Scientist: The site on this HNH endonuclease from Burkholderiaceae is a helical surface that mixes greasy side chains with polar and charged ones. How does an antibody Fv cover the former without stranding the latter away from water?

The target sequence is MHETPNPLHARIARQIAEREAALSPLRACALATESTSARSRILLTVALLDQELAGWKIVAARIEQAAMLEPRTHRAIRMPVLR

The starting Fv is VH: QVQLVQSGSELKKPGASVRISCKASGYTSTRTLMNWVRQAPGQGLEWMGWINVQFGTPTYAQAFTGRFVFSLDTSVNTAYLQINSLEAGDTAVYYCARLARKSGGKLDYWGQGTLVTVSS VL: QSALTQPPSASGSPGQSVTISCTGTSSDIGGLDLVSWYQQHPGSAPKLIIYEVSKRPSGVPDRFSGSKSGNTASLTVSGLQAEDEADYYCSSMDFKTGGVFGGGTKLTVL

Folding the sequences together gives this model.
């Protein structure tokens, strides 16, 4: 009896991990770079990856929200409960 | 090669809404930010914000948080600017402009502009 | 928000050189090489003429040049021609904080 991971979750997690792994050395490289023009090109790449990382995190959060809303779809009728 | 074609001019009354479209054609990457820029008559360029084409997530300049809504329809390569509760001060030309991947902060392609006139 | 300051007008005679300034701060102009310049003729959309301080897109003549010193970027138009009469805007844009334009400079060719 196997449960395969949701391929969508795995793909999203990979996108996040790849960008997090790339950002740390690029930020360190920018700090060590004296040329303003070279540093600017590195910082543009950092900014692009930061935007993509934020976007993938939003996608991940939406997927988690959707999973929380769907768990009861295979159940019979559920009666309202006053709390 | 890359073209941004905007919808035609609009004449609206205060309180109405308008939606401007910006259709991209040619080879385009989803790793781009579609910017919106306003130019009131006789005035300079004013950055309104952008929408991330890959994720559909908008970012608004502070002055444009409210009545202004950016959206996408990726099935037709089109970005939208909606302006709700139009005011006379919204009379302007509205441009879409692309900030591409590997851009040095440059807007290399611009739509032709859409004039919105708000008049009672 | 910081704004980029440009002179409201500039002028020159055909064949001469004109320089338009764009002054910001260390956070937009001084510390990064991300300045762009746009040309706008009346009734037309802006057109990119300089990016990353001094780079020209394909098709832009080399008589347009850009530079910066400290917190001031400069656009120089040499060999001035009648079609150079337009409005010119500097810009600083990044993926994190968004963009800003200068107030624009009307260049008149005398």
């Amino acid at each position: 009896m196997h449960e395969t991971p949701n391929p969508l979750h795995a793909r999203i997690a990979r996108q996040i991990a790849e960008r997090e792994a790339a950002l740390s050395p690029l930020r360190a490289c920018a700090l060590a770079t004296e040329s303003t023009s070279a540093r600017s090109r590195i910082l543009l790449t950092v900014a692009l990856l930061d935007q993509e990382l934020a976007g993938w995190k939003i996608v991940a959060a939406r997927i988690e929200q959707a999973a929380m809303l769907e768990p009861r779809t295979h159940r019979a009728i559920r009666m309202p409960v006053l709390r | 090669q890359v073209q941004l074609v905007q919808s035609g001019s609009e004449l609206k009354k205060p309180g109405a809404s308008v939606r401007i479209s910006c259709k991209a054609s040619g080879y385009t990457s989803t790793r781009t930010l579609m910017n919106w820029v306003r130019q009131a008559p006789g005035q300079g360029l004013e950055w309104m914000g952008w929408i991330n084409v890959q994720f559909g997530t908008p970012t608004y300049a502070q002055a444009f948080t409210g009545r202004f809504v950016f959206s996408l329809d990726t099935s037709v390569n089109t970005a939208y600017l909606q302006i709700n509760s139009l005011e006379a001060g919204d009379t302007a030309v509205y441009y879409c402009a692309r900030l591409a991947r590997k851009s040095g902060g440059k807007l290399d392609y611009w739509g032709q502009g859409t004039l919105v006139t708000v008049s009672s | 928000q910081s704004a980029l300051t440009q002179p409201p007008s500039a002028s020159g005679s055909p064949g001469q050189s004109v320089t338009i300034s764009c002054t910001g701060t260390s956070s937009d102009i001084g510390g990064l090489d991300l300045v762009s310049w746009y040309q706008q003729h009346p009734g037309s959309a802006p057109k990119l003429i300089i990016y990353e301080v001094s780079k020209r897109p394909s098709g832009v003549p080399d008589r347009f040049s850009g530079s910066k010193s400290g917190n001031t970027a400069s656009l120089t138009v040499s060999g001035l021609q009648a079609e150079d009469e337009a409005d010119y805007y500097c810009s600083s844009m990044d993926f994190k904080t968004g963009g800003v334009f200068g107030g624009g400079t009307k260049l008149t060719v005398l």

Colleague: That depends on which side chain sits where. All structures and outcomes here are computed, and none is measured. Numbering runs sequentially along each chain, without an antibody scheme. In the starting model, VH lies against target Gln51 to Val59, while VL covers target Thr36 to Gln51. Each trial is compared with the parent sequence, the best design so far.

Scientist: Do VH Leu33→Gln and VL Phe95→Trp together help or hurt?

Colleague: Neither, by prediction, so the parent sequence stays. In CDR-H1, Gln33 hydrogen-bonds to target Gln51, where leucine only packed. In CDR-L3, Trp95 makes no lasting contact, whereas phenylalanine touched target Ala47 and Leu48 and made a backbone hydrogen bond to Gln51. A gain and a loss may cancel.

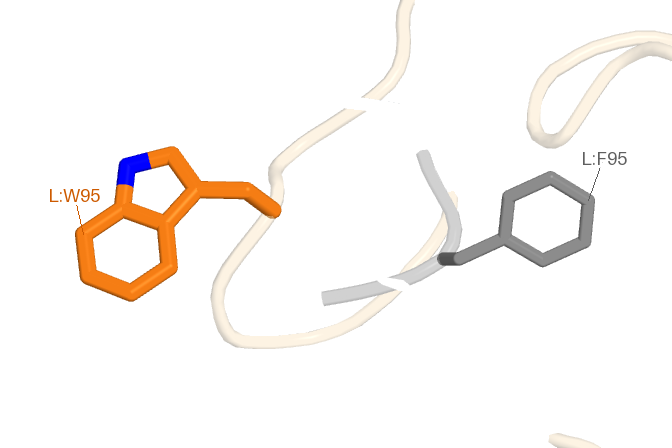
VL Phe95→Trp, with the old side chain gray and the new one orange; target residues, blue in close-ups, are too distant to appear here. Throughout, dashed lines are the polar contacts of just the one model drawn; the text counts only contacts that most of the models share.

Scientist: Do VH Arg101→Gly and VL Asp33→Asn loosen the hold on the target?

Colleague: Yes, the predicted hold is greatly reduced, and both are dropped. Arg101 in CDR-H3 only grazed target Leu48. Asp33 in CDR-L1 lay against target Thr36 and Ser37, hydrogen-bonding to the Ser37 backbone and, through its own backbone, to Ser40. The variant has no reliable placement, so either the lost carboxylate or a floppier loop could be responsible.

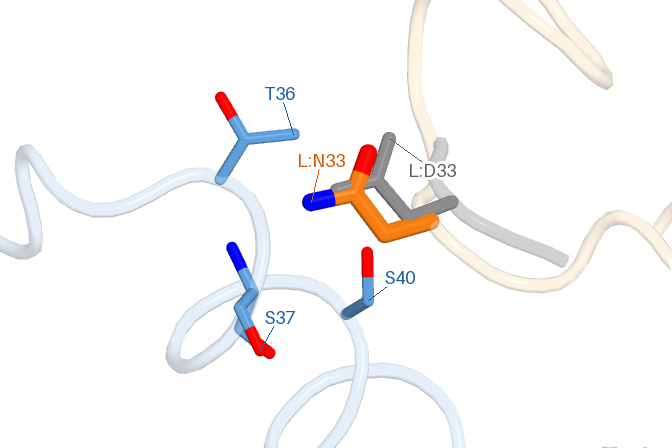
VL Asp33→Asn beside target Thr36, Ser37 and Ser40.

Scientist: Tell me whether VH Phe55→Leu with VL Asp33→Thr affects binding.

Colleague: It seems to: predicted binding weakens sharply, and neither is kept. Phe55 in CDR-H2 covered target Glu52, Gly55, Trp56 and Val59. Leucine lacks its flat ring and threonine lacks Asp33's charge. Both ends of the interface change at once and the pose becomes uncertain, so I cannot divide the blame.

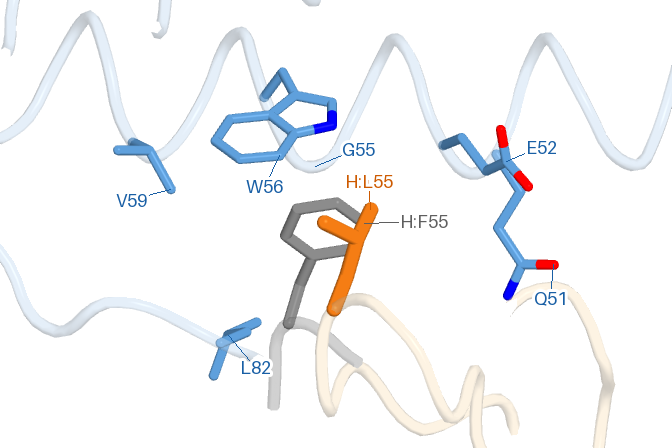
VH Phe55→Leu near target Glu52, Gly55, Trp56 and Val59.

Scientist: Label VH Trp50→Phe as gain, loss or neutral for binding.

Colleague: A predicted loss, so tryptophan stays. This CDR-H2 residue only brushes target Gln51, yet the variant settles into no dependable pose. So slight a contact does not explain that; the larger ring may support neighbouring loops.

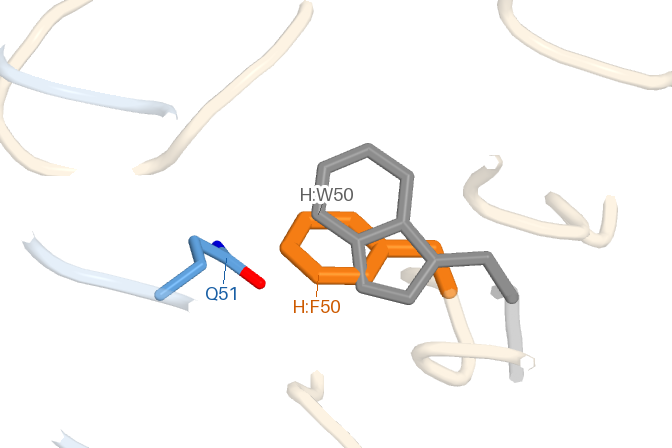
VH Trp50→Phe beside target Gln51.

Scientist: Suppose I say that VL Asp33→Ser with VL Glu52→Ser would impair recognition. True?

Colleague: True, recognition is predicted to suffer badly, with no convincing pose, and both are discarded. Glu52 in CDR-L2 was only marginally touching target Arg41, while Asp33 made hydrogen bonds. Asp33 is the common thread in three large losses, which suggests it matters, though each involves a second edit.

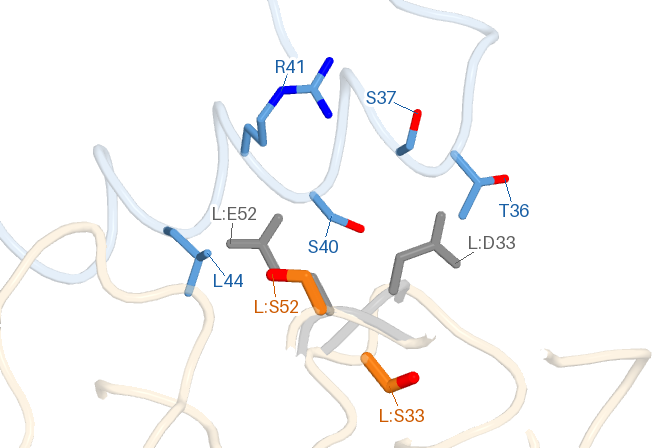
VL Asp33→Ser and Glu52→Ser, laid onto the earlier pose near target Thr36, Ser37, Ser40 and Arg41.

Scientist: What about VH Ala100→Tyr with VH Arg101→Leu: help or hurt?

Colleague: They help greatly in the prediction, and both enter the parent sequence. Leu101 packs against target Leu48 and Gln51, where arginine hardly reached Leu48. Position 100 has no steady contact before or after. Elsewhere, VH Arg31 gains target Leu48 as VL Phe95 leaves it, VH Thr57 meets target Ile58, and VL Asp33 hydrogen-bonds to target Thr36. Leucine plausibly suits this greasy spot better than a charge, but tyrosine might shape the loop, so the credit belongs to the pair.

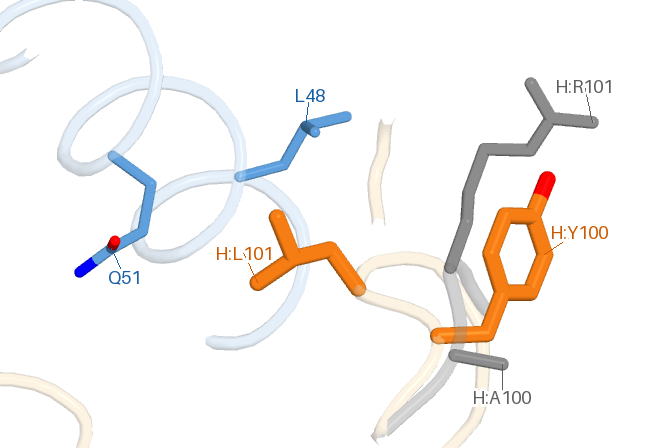
VH Arg101→Leu and Ala100→Tyr, with target Leu48 and Gln51.

Scientist: Does VH Asn52→Phe reduce the binder's grip?

Colleague: No, the modelled grip becomes firmer, and the edit is carried forward. Asparagine in CDR-H2 hydrogen-bonded to target Gln51; phenylalanine instead rests on Gln51 and Glu52. VH Leu101 loses target Gln51, while VL Leu32 gains target Arg39. Glutamine and glutamate have carbon stems beneath their polar tips, and covering those may be worth more than the hydrogen bond.

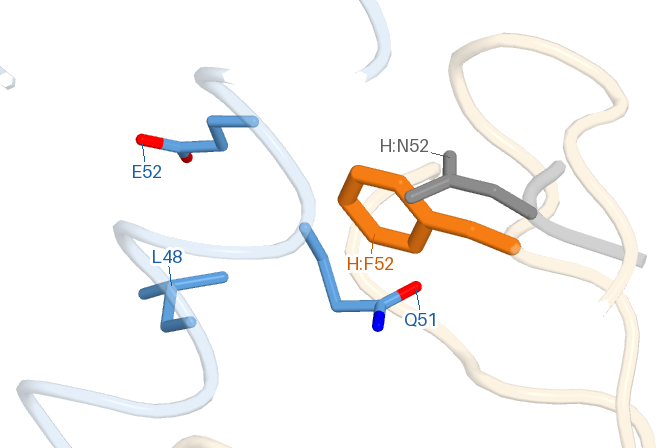
VH Asn52→Phe with target Leu48, Gln51 and Glu52.

Scientist: Does VH Phe55→Tyr affect binding?

Colleague: It seems to: computed binding weakens drastically, so phenylalanine stays. The only addition is a hydroxyl, yet the fit over target Gly55, Trp56 and Val59 gives way to an uncertain pose. That hydroxyl may lack room or a hydrogen-bonding partner.

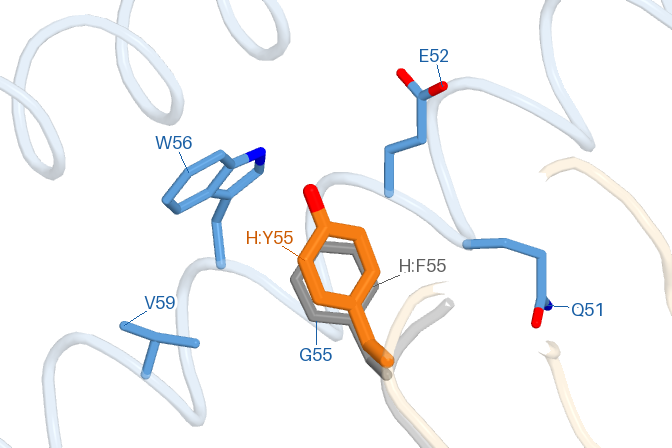
VH Phe55→Tyr near target Glu52, Gly55, Trp56 and Val59.

Scientist: How would you label VH Phe55→Gln: gain, loss or neutral?

Colleague: A large predicted loss, again without a trustworthy pose, and it is rejected. Glycine has no side chain, so target Gly55 leaves a shallow hollow beside Trp56 and Val59. A flexible, polar amide probably fills it poorly compared with a nonpolar ring.

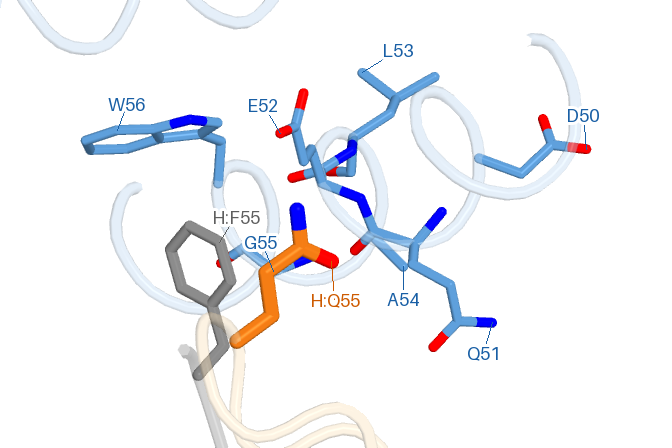
VH Phe55→Gln, laid onto the earlier pose near target Glu52, Gly55 and Trp56.

Scientist: VL Phe95→Leu would impair recognition. Is that true?

Colleague: Not true; predicted recognition stays about steady, and the parent sequence is unchanged. Phenylalanine by now sits on target Leu44 and Ala47, whereas leucine touches Leu43. VH Phe52 and Lys102 pick up target Leu48, and VL Leu32 loses target Arg39. This greasy stretch appears to accept more than one hydrophobic shape.

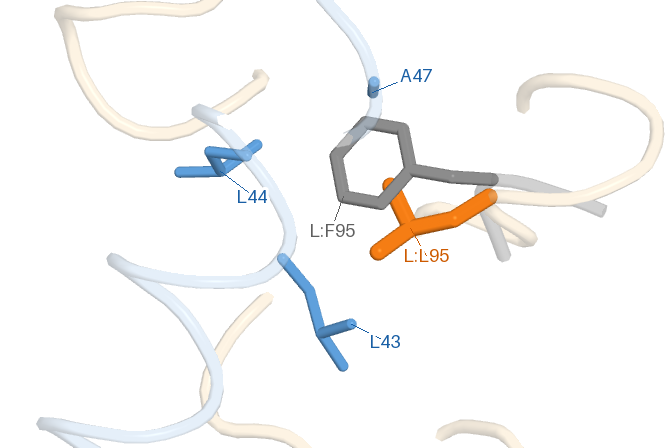
VL Phe95→Leu beside target Leu43, Leu44 and Ala47.

Scientist: Does VH Phe55→Trp help or hurt?

Colleague: It hurts in the model, though less than tyrosine or glutamine, and is not kept. Tryptophan still covers target Gly55, Trp56 and Val59 but loses Glu52. A largely nonpolar ring seems to preserve the pose, while the extra bulk may spoil the fit.

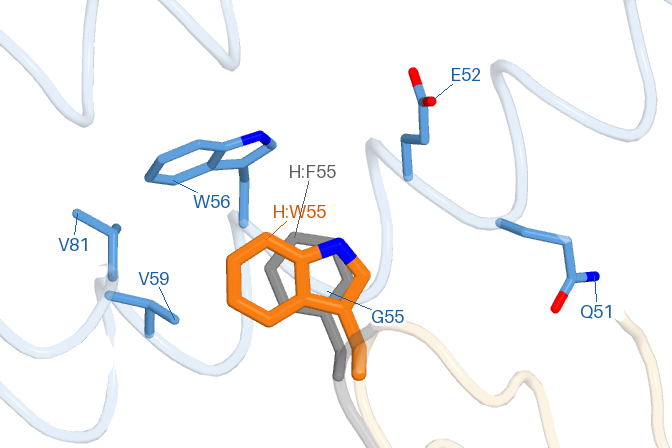
VH Phe55→Trp against target Gly55, Trp56 and Val59, with Glu52 nearby.

Scientist: Is the hold reduced by VH Leu33→Asn?

Colleague: No, it is predicted to tighten, and Asn33 joins the parent sequence. Packing against target Gln51 becomes a hydrogen bond to it. VH Phe52 and Lys102 gain target Leu48, although VL Leu32 loses target Arg39 and VL Asp33 loses its bond to target Thr36. An amide probably satisfies Gln51's polar tip as leucine cannot. Glutamine made such a bond too, but its effect was entangled with VL Phe95→Trp.

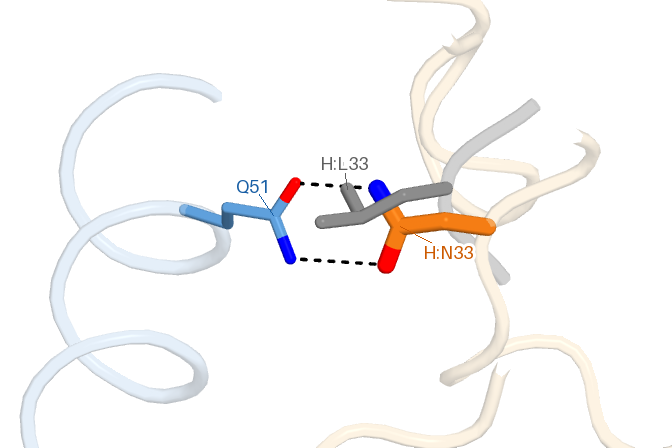
VH Leu33→Asn beside target Gln51.

Scientist: Tell me whether VH Arg31→Tyr with VH Phe55→Asp changes binding.

Colleague: It seems to: predicted binding falls steeply, no pose is dependable, and both are dropped. Arg31 in CDR-H1 touched target Leu48 and formed a salt bridge with target Glu52, which tyrosine cannot do. Aspartate would bring a negative charge near that same glutamate while removing the ring. Either could be costly.

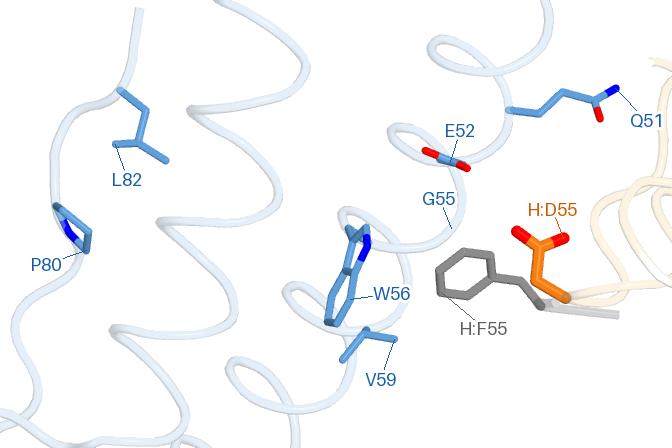
VH Phe55→Asp near target Glu52, Gly55, Trp56 and Val59.

Scientist: Gain, loss or neutral for VH Val53→Ala with VH Gly105→Pro?

Colleague: Loss, as computed, so neither is retained. Position 53 in CDR-H2 makes no steady contact either way, and proline in CDR-H3 packs against target Leu44, which glycine only skimmed. Hydrogen bonds even appear from VH Trp50 to target Gln51 and from VL Asp33 to target Thr36, plus a salt bridge from VL Glu52 to target Arg41. These contacts don't explain the loss; loop strain or poorer internal packing might.

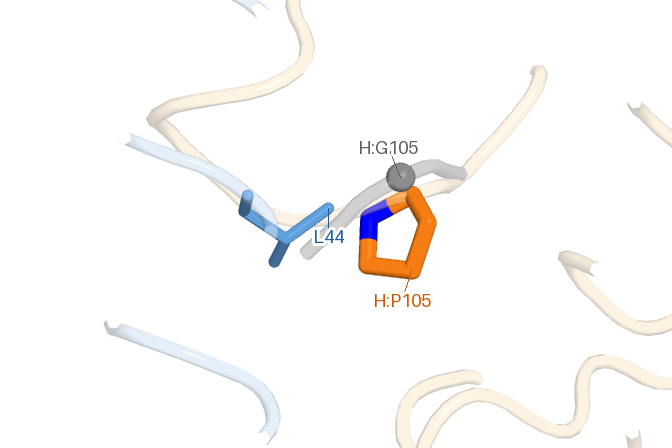
VH Gly105→Pro beside target Leu44.

Scientist: Say I claim that VH Asn33→Leu with VH Lys102→Arg impairs recognition. True?

Colleague: True, according to the prediction, and the parent sequence stands. Leu33 gives up the hydrogen bond to target Gln51, and Arg102 loses lysine's contact with target Leu48. VH Phe52, VH Leu101 and VL Phe95 each shed a hydrophobic contact, despite some gains at the edges. This agrees with the earlier preference for Asn33, though arginine may contribute.

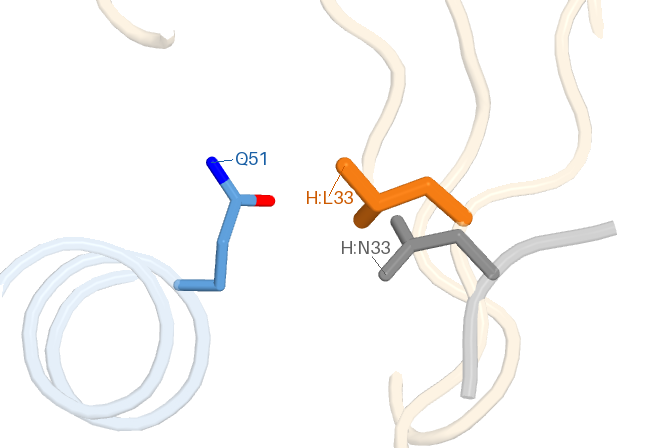
VH Asn33→Leu beside target Gln51.

Scientist: Would VH Phe52→Ser help or hurt?

Colleague: It is predicted to hurt, and is set aside. The ring spanned target Leu48, Gln51 and Glu52, while serine scarcely reaches Gln51. VL Gly31 also loses a backbone hydrogen bond to target Arg39, and VH Arg31 approaches the like-charged target Arg19. VL Glu52 gains a salt bridge to target Arg41, apparently too little to make up for the uncovered surface.

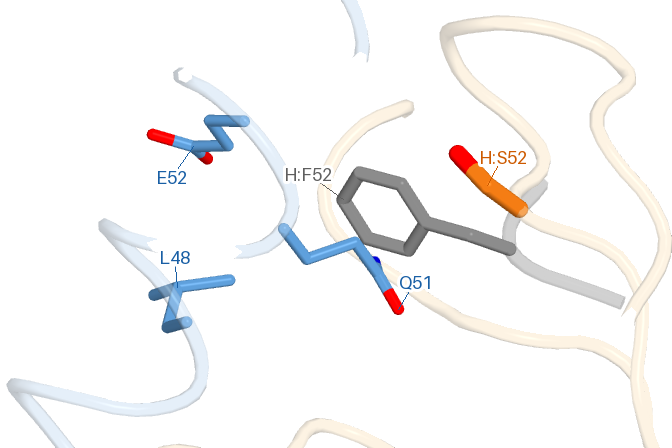
VH Phe52→Ser with target Leu48, Gln51 and Glu52.

Scientist: Does VH Phe52→Leu weaken the hold?

Colleague: Yes, the expected hold is reduced, so Phe52 remains. Leucine keeps target Gln51 but misses Leu48 and Glu52. Since asparagine, serine and leucine all trail phenylalanine, the position seems to need a ring's breadth as well as greasiness.

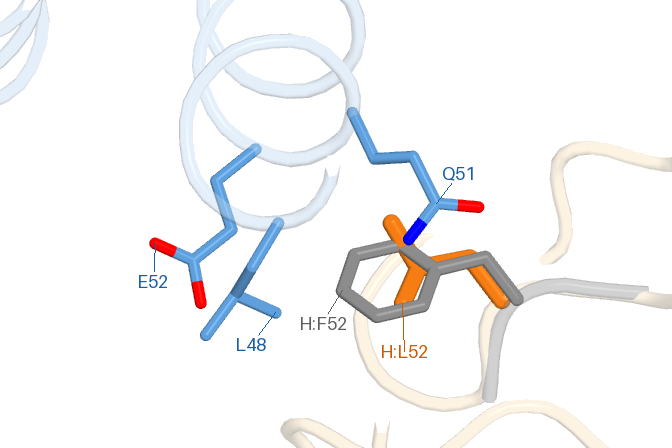
VH Phe52→Leu with target Leu48, Gln51 and Glu52.

Scientist: Does VH Lys102→Leu have any effect on binding?

Colleague: It doesn't appear to in the prediction, and lysine stays. Leucine keeps the contact with target Leu48 and adds Thr45, with no clear benefit. Lysine's carbon chain may already supply the packing that is useful here.

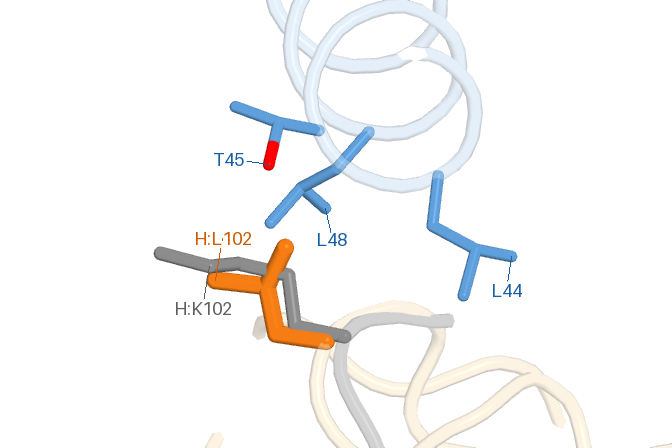
VH Lys102→Leu near target Leu44, Thr45 and Leu48.

Scientist: Which design comes out best overall?

Colleague: The one with VH Leu33→Asn, Asn52→Phe, Ala100→Tyr and Arg101→Leu, and VL unchanged. It is predicted to bind far better than the start, with a confidently modelled interface.

Its sequence is VH: QVQLVQSGSELKKPGASVRISCKASGYTSTRTNMNWVRQAPGQGLEWMGWIFVQFGTPTYAQAFTGRFVFSLDTSVNTAYLQINSLEAGDTAVYYCARLYLKSGGKLDYWGQGTLVTVSS VL: QSALTQPPSASGSPGQSVTISCTGTSSDIGGLDLVSWYQQHPGSAPKLIIYEVSKRPSGVPDRFSGSKSGNTASLTVSGLQAEDEADYYCSSMDFKTGGVFGGGTKLTVL

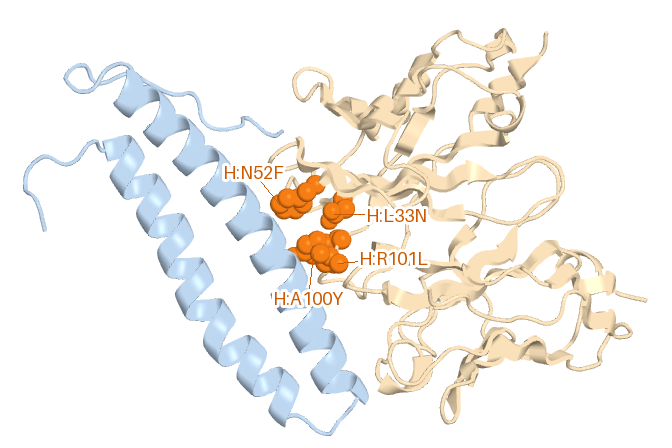
The final complex, with the target pale blue, the binder pale orange and the side chains that differ from the start as orange spheres.

Scientist: So what does this target want from a binder?

Colleague: The predictions favor nonpolar cover along the helix, with polar partners at particular spots. Phenylalanine suits VH 55, over target Gly55, Trp56 and Val59, and VH 52, across target Leu48, Gln51 and Glu52. VH Leu101, introduced together with Tyr100, covers target Ala47 and Leu48, while VL Leu34 and Phe95 meet target Leu44. Leucine serves about equally well at VL 95 and VH 102.

Among polar contacts, they favor VH Asn33 for target Gln51. They also support keeping VH Arg31 opposite target Glu52 and VL Asp33 beside target Ser37 and Ser40, though neither is tested alone. They argue against polar or bulkier groups at VH 55, smaller side chains at VH 52, shrinking VH Trp50, and assuming that added contacts make a better design.